# Reading a minibinder's interface with a TY-Chap domain

The starting design is a 93-residue minibinder, modelled with its second helix lying across the target's helices and its strands alongside. The target is a TY-Chap central domain-containing protein from Cyanobacteriota.

Target sequence: MAISFVSNVQALTYTKVADYLQTAALFRDSLRAYPDQPQFDILYGSTLVEIEVLPWEVHPWEKADLATVRATSCVTIGSNVDRELMHFLLAENRRMRFGAFQLDEANQVLFSESVLGGENMDLMELQTCILSVVTIADTYDDIIAQRFGGRRAIDRVRGAIAS

Starting binder: MKLKRIRIIPKNPDLSDEEIREIARKFKEVVKKEFKKSDFTSDEKMLLFLAVGIFLDNGIQANIILNKEHADALIEKFKKVGGVEVEEEEFEN

Co-folded model of the target and the binder:
Amino acid sequence: MAISFVSNVQALTYTKVADYLQTAALFRDSLRAYPDQPQFDILYGSTLVEIEVLPWEVHPWEKADLATVRATSCVTIGSNVDRELMHFLLAENRRMRFGAFQLDEANQVLFSESVLGGENMDLMELQTCILSVVTIADTYDDIIAQRFGGRRAIDRVRGAIAS
Amino acid sequence: MKLKRIRIIPKNPDLSDEEIREIARKFKEVVKKEFKKSDFTSDEKMLLFLAVGIFLDNGIQANIILNKEHADALIEKFKKVGGVEVEEEEFEN
């Protein structure tokens, strides 16, 4: 039961993210750390956010390189992926300060944002990354489901649990 | 912990950018005054700042999820801003 880090920079970044998530009052009771991956899940309100600490091996001859933190939430499932939805997502992406809506292989609508990790990773930038994903996913899930069909991602999870 | 979502939606969906900014300005003043009276965490303060910013950017709505006590302190003041509907939903997290 151990995480295998690619670099010291990834491990340092993971520790900073873990420290933030474990001390934040809003997340402590919903925080789930994966035992063998550098990943956390949080559930805040009705929004599930996956937080990955990713290595970024861009240096051609050194192992100690870069890392990123990526926060992702599934916004809707089963929306009609047509010209109107795609235009809406691109138009709204132009208004985002950071991050973007995305479509995955199953045509789920995601929102994702990343920050650079490492020794100089700023805690306010990490906080903003995670909380903006939470806020944007919560704000847009009903909007997208009502206009373009499908359902909020959390309604699938809560409906399955409740049934 | 009990949480509450506050959803703030303009009554008129066709507001100008200037009308959206004025609504946001009034929300900022409510938030600023409440920060002096209450024990908001750093994360809660950031959620409120982000909700205002997202509303300024999209002009559609602002969603804020806070612990129930802090949300309750804000809801009636947000209703007094005028020109908006304020919806609330409780849940356990």
């Amino acid at each position: 039961m151990a995480i295998s880090f690619v670099s010291n920079v990834q491990a340092l970044t993971y520790t900073k993210v873990a420290d933030y998530l474990q001390t934040a009052a809003l997340f402590r009771d919903s925080l789930r750390a994966y035992p063998d991956q550098p990943q956390f899940d949080i559930l805040y309100g009705s929004t599930l956010v996956e937080i990955e600490v990713l290595p970024w091996e861009v240096h051609p001859w050194e192992k100690a390189d870069l890392a990123t933190v990526r926060a992702t939430s599934c916004v809707t499932i089963g929306s009609n992926v047509d010209r109107e939805l795609m235009h809406f997502l691109l138009a709204e992406n132009r208004r985002m300060r950071f991050g973007a809506f995305q479509l995955d292989e199953a045509n789920q609508v995601l929102f994702s944002e990343s920050v650079l990790g490492g020794e100089n990773m700023d805690l306010m930038e990490l906080q903003t990354c995670i909380l903006s994903v939470v806020t944007i996913a919560d704000t847009y899930d009903d909007i997208i489901a009502q206009r373009f069909g499908g359902r909020r991602a959390i309604d699938r999870v809560r409906g399955a649990i409740a049934s | 912990m009990k949480l509450k979502r506050i959803r703030i939606i303009p009554k008129n969906p066709d507001l100008s950018d200037e009308e959206i900014r004025e609504i946001a300005r009034k929300f900022k003043e409510v938030v600023k005054k409440e920060f002096k009276k209450s024990d908001f965490t750093s994360d809660e303060k950031m959620l409120l700042f982000l909700a205002v910013g997202i509303f300024l950017d999209n002009g559609i709505q602002a969603n804020i999820i806070l612990n129930k006590e802090h949300a309750d302190a804000l809801i009636e003041k947000f209703k007094k801003v005028g020109g908006v509907e304020v919806e609330e939903e409780e849940f356990e997290n």

The binder's second helix runs from the target's Y20 and Q127, past L131 and T135, to Y140 and R97. Its strands meet the target's Y44, G45, D138 and D142.

All structures, and the effects of all sequence changes, are computed rather than measured. Every replacement is in the binder, and each mutant is compared with the parent, the best design so far.

## N58L

Is N58L predicted to weaken or strengthen the binder's grip? It weakens it. The binder's N58, in the second helix, hydrogen-bonds to the target's Y140. Leucine rests against Y140 and R95 and makes a backbone hydrogen bond to R95, but these gains apparently do not replace the amide's bond.

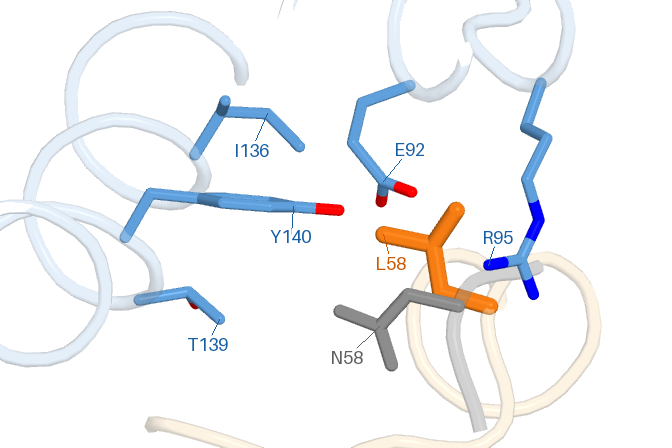
N58L near the target's R95 and Y140, with the old side chain gray, the new one orange and target residues blue. Throughout, dashed lines are the polar contacts of just the one model drawn; the description keeps to bonds found in a majority of the models.

## D43I

If the D43I mutant were made, would it be expected to lose grip? Yes, its grip would loosen. In the same helix, the binder's D43 hydrogen-bonds to the target's Y20 and Q127. Isoleucine still touches the target's L26 and L131 but cannot form those bonds, and the binder's S42 also lets go of Q127. This corner seems to need a polar partner.

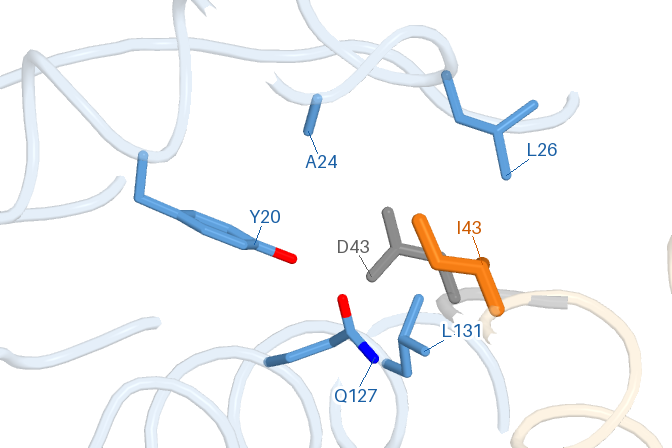
D43I among the target's Y20, L26, Q127 and L131.

## N93Q

Is N93Q predicted to bind worse than the parent? No, it is about equivalent. The binder's last residue, N93, hydrogen-bonds to the backbone of the target's L43 and G45. The longer glutamine only grazes them, which suggests that these terminal bonds contribute little.

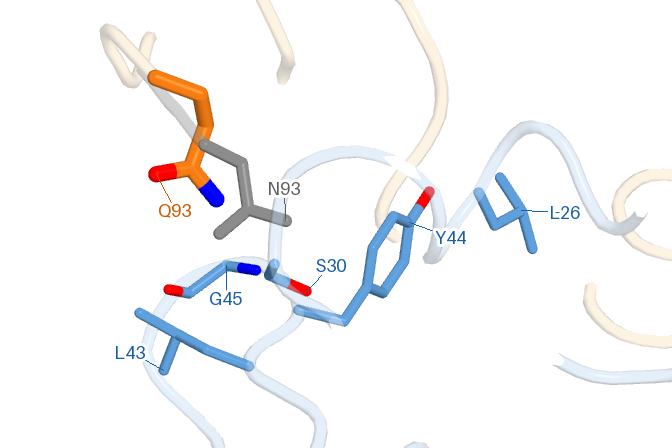
N93Q beside the target's L43, Y44 and G45.

## Q61Y

Does Q61Y weaken or strengthen the modelled grip? It weakens it. The binder's loop residue Q61 lies against the target's T139 and I143. Tyrosine keeps both contacts and adds a hydrogen bond to the T139 backbone, so the contacts do not explain the decline.

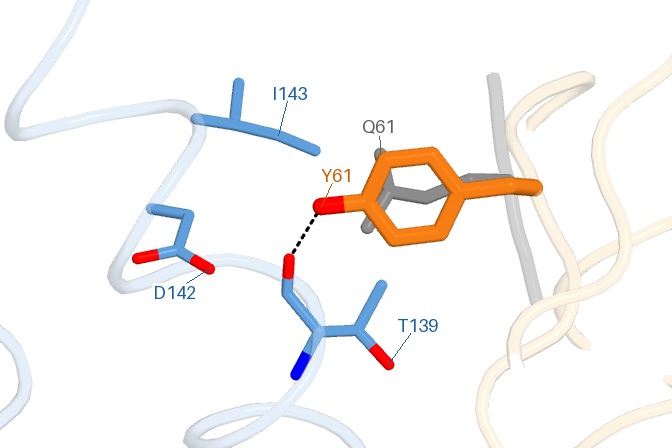
Q61Y near the target's T139, D142 and I143.

## R5Q and Q61T

Would R5Q with Q61T be expected to lose grip? Yes, it would hold less tightly. On the binder's first strand, R5 forms a salt bridge with the target's D138 and a hydrogen bond to S46, though it sits near the like-charged R152. Glutamine loses both bonds, the short threonine at 61 hardly reaches the target's T139, and the binder's R7 loses its salt bridge to the target's D142. Either replacement could be responsible.

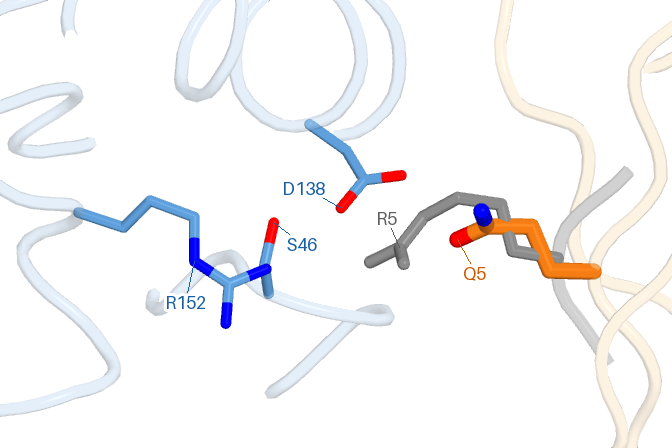
R5Q near the target's S46, D138 and R152.

## M46W

Is M46W a worse binder than the parent in the prediction? No, it is much the same. The binder's helical M46 touches the target's M124, Q127 and L131. Tryptophan gives up L131 but hydrogen-bonds to Q127, so there appears to be room for a large ring here.

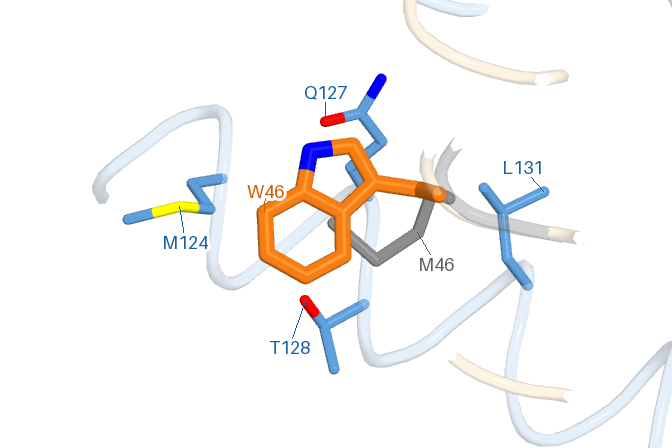
M46W beside the target's M124, Q127 and L131.

## I60M

Should we expect I60M to weaken or strengthen the grip? Neither, it is essentially unchanged. The binder's loop residue I60 only brushes the target's I143. The longer methionine reaches the target's F88, and the binder's E89 gains a salt bridge with the target's R158, without a clear benefit.

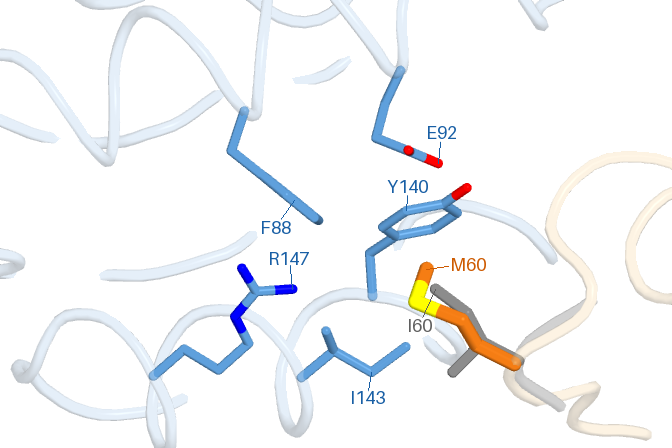
I60M near the target's F88, Y140 and I143.

## L47N

If L47N were made, would its predicted grip loosen? Yes, greatly. Midway along the second helix, the binder's L47 nestles against the target's Y44 and L131. Asparagine trades this packing for hydrogen bonds to the target's Y44 and T135. A polar group must shed water to enter a greasy patch, and the new bonds probably cannot repay that cost.

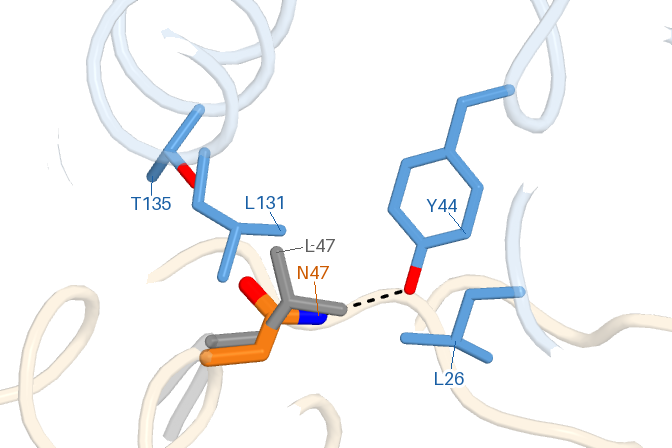
L47N among the target's Y44, L131 and T135.

## L47G and I60V

Is L47G with I60V predicted to bind worse than the parent? Yes, it is worse. Glycine leaves no side chain to cover the target's Y44 and L131, and it tends to destabilize helices. Valine at 60 settles against the target's I143, while the binder's Q61 loses that contact. The missing leucine is a likely cause, though the pair does not isolate it.

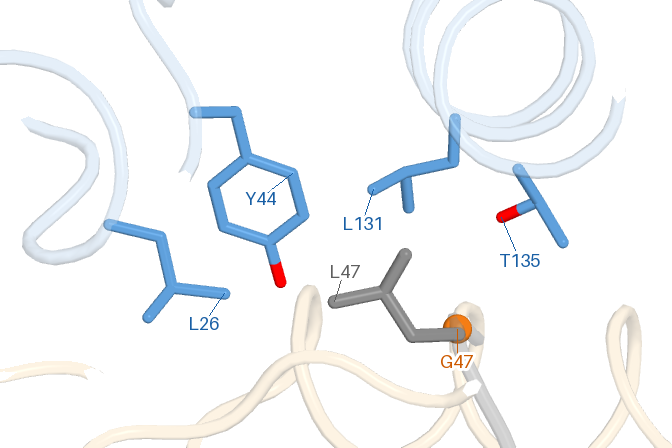
L47G near the target's Y44, L131 and T135.

## N63R

Does N63R weaken or strengthen the computed grip? Neither, it stays about level. On the binder's second strand, N63 hydrogen-bonds to the target's D138 and touches T139. Arginine remains against both and adds salt bridges to the target's D141 and D142, but the binder's Q61 loses its contacts. The changes may cancel, or exposed salt bridges may add little.

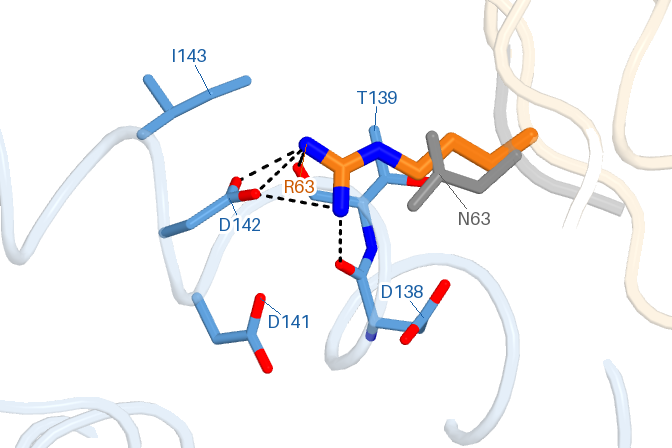
N63R beside the target's D138, T139, D141 and D142.

## I54V

Would the I54V mutant be expected to lose grip? No, its grip stays about the same. The binder's I54, in the second helix, rests on the target's T135 and I136. Valine, one carbon smaller, scarcely meets them, suggesting that isoleucine's contacts here are worth little.

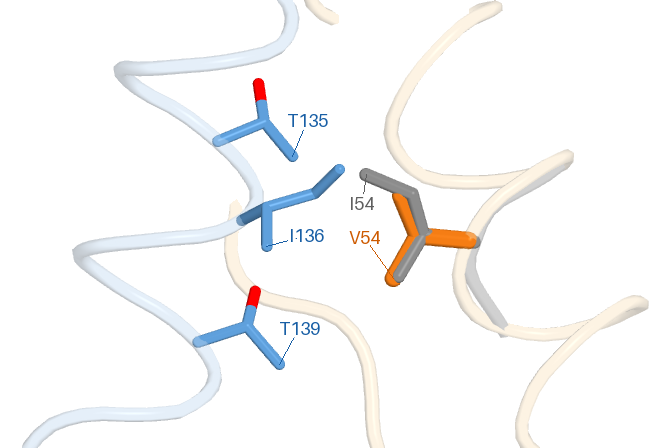
I54V near the target's T135, I136 and T139.

## I54L

Is I54L predicted to bind worse than the parent? No, it is better. Leucine keeps contact with the target's I136 and exchanges T135 for T139 and Y140, while the binder's L47 gains the target's L26. Leucine branches farther from the backbone than isoleucine or valine, which may let it fill this site better, and it suits a helix well. This mutant becomes the parent.

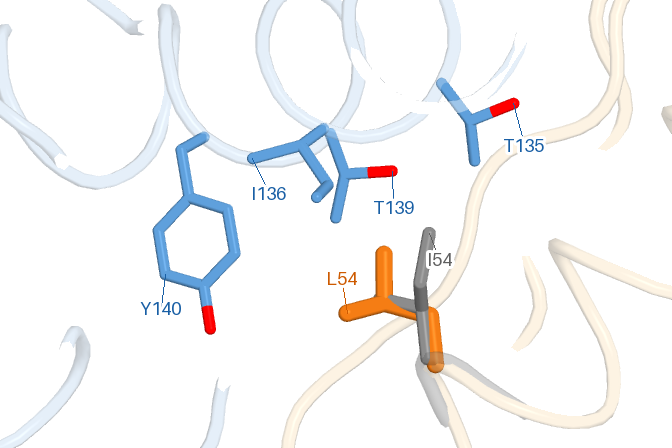
I54L among the target's T135, I136, T139 and Y140.

## S42Y and L47Y

Do S42Y and L47Y together weaken or strengthen the predicted grip? They weaken it greatly. Tyrosine at 42, in the second helix, loses serine's hydrogen bonding to the target's Q127. Tyrosine at 47 keeps the target's Y44 and L131 but loses L26, and the binder's D43 no longer bonds to the target's Y20. The rings may crowd this end of the helix, but neither can be blamed alone.

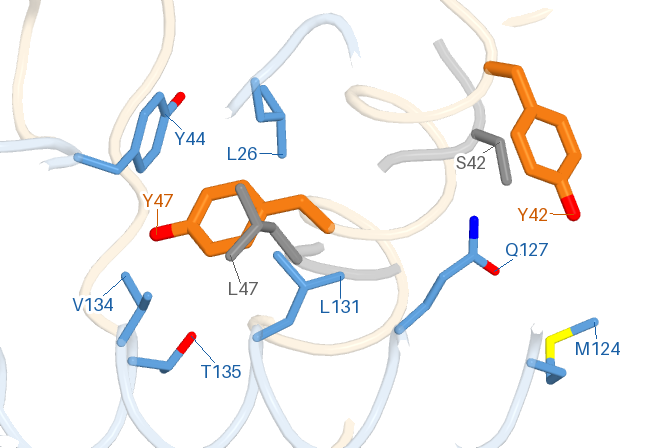
S42Y and L47Y near the target's Y44, M124, Q127 and L131.

## L50I

If L50I were made, would the modelled grip loosen? No, it would hold about as well. In the parent, the binder's helical L50 leans on the target's L131. Isoleucine also touches T128, S132 and T135, while the binder's L47 loses the target's L26. Either hydrophobic shape seems to serve.

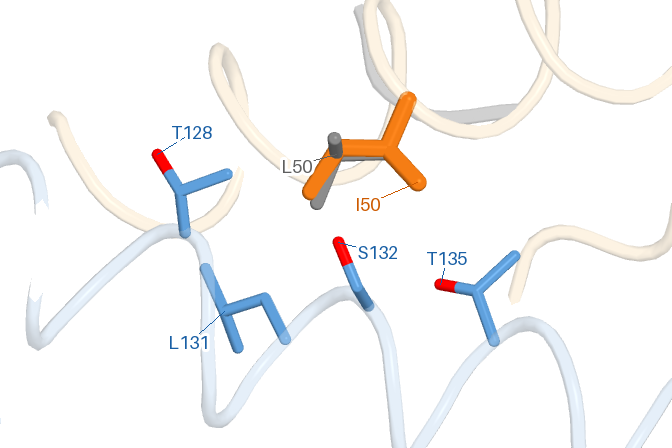
L50I beside the target's T128, L131, S132 and T135.

## I60L and N67P

Is I60L with N67P expected to bind worse than the parent? No, it is better. Leucine at 60 meets the target's F88, where isoleucine only skimmed E92 and I143. On the second strand, N67 hardly reached the target's Y44, whereas proline sits against the target's L26 and may stiffen the backbone. Methionine at 60 also reached F88 without a gain, so that contact alone may not explain this one. Neither replacement can take sole credit, and both pass into the new parent.

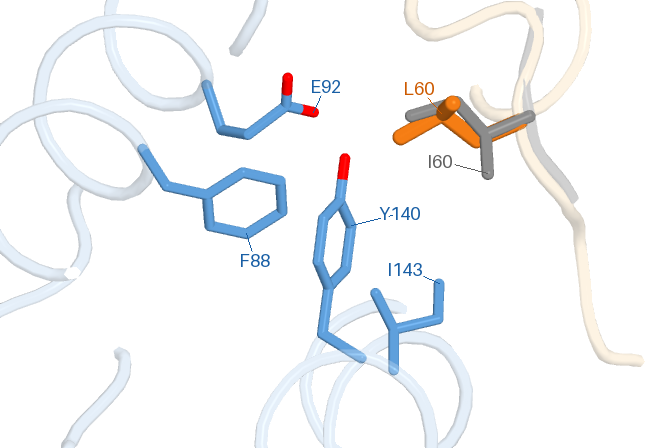
I60L near the target's F88, E92, Y140 and I143.

## Q61K

Is Q61K predicted to weaken or strengthen the grip? It weakens it. Lysine keeps glutamine's contact with the target's I143 but loses T139, and its charge finds no salt bridge. Tyrosine kept both contacts and also fared worse, so losing T139 cannot fully explain this position's sensitivity.

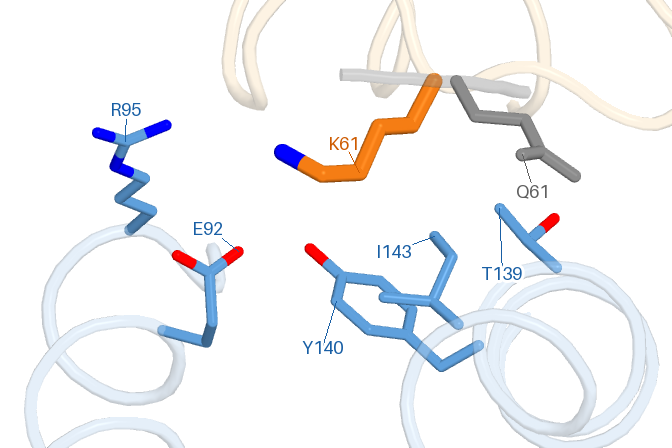
Q61K near the target's T139, Y140 and I143.

## D43F and Q61E

Would D43F with Q61E be expected to lose grip? Yes, severely. The mutant cannot be placed reliably on the target, so its contacts are unknown. Phenylalanine cannot make aspartate's hydrogen bonds to the target's Y20 and Q127, and glutamate adds negative charge near an acidic stretch of the target. Either or both could be at fault.

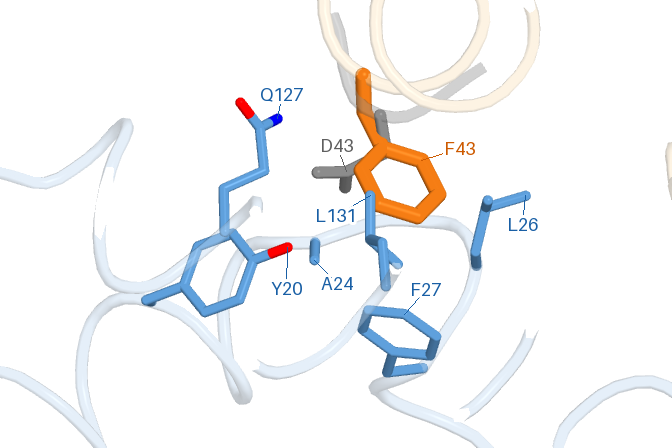
D43F laid onto the parent's pose, near the target's Y20, L26, Q127 and L131.

## What the target wants

The best design carries I54L, I60L and N67P. It is predicted to bind better than the start, with a confidently modelled interface.

Final binder: MKLKRIRIIPKNPDLSDEEIREIARKFKEVVKKEFKKSDFTSDEKMLLFLAVGLFLDNGLQANIILPKEHADALIEKFKKVGGVEVEEEEFEN

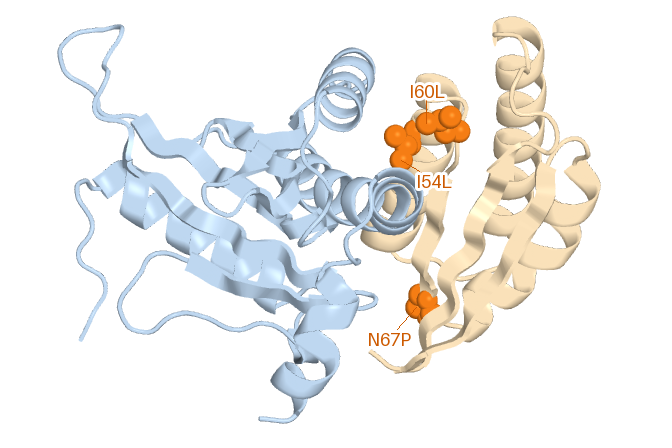
The final complex, with the target pale blue, the binder pale orange and side chains that differ from the start as orange spheres.

The predictions favor a binder helix with hydrophobic side chains in the middle and polar ones at the ends. Leucine suits position 47, against the target's Y44 and L131, and position 54, against I136, T139 and Y140. The binder's D43 supplies hydrogen bonds to the target's Y20 and Q127, and its N58 supplies one to Y140.

Beyond the helix, they favor glutamine at 61 and the pairing of L60 and P67, which meet the target's F88 and L26. The binder's R5 and R7 complement the target's D138 and D142, though neither is tested alone. Positions 46, 50, 63 and 93 each tolerate the alternative tried.

The predictions argue against swapping the binder's D43 or N58 for hydrophobic residues and against asparagine at 47. Glycine and tyrosine at 47 are also suspect, though tried only alongside other replacements. Extra contacts or salt bridges do not by themselves bring a better predicted grip.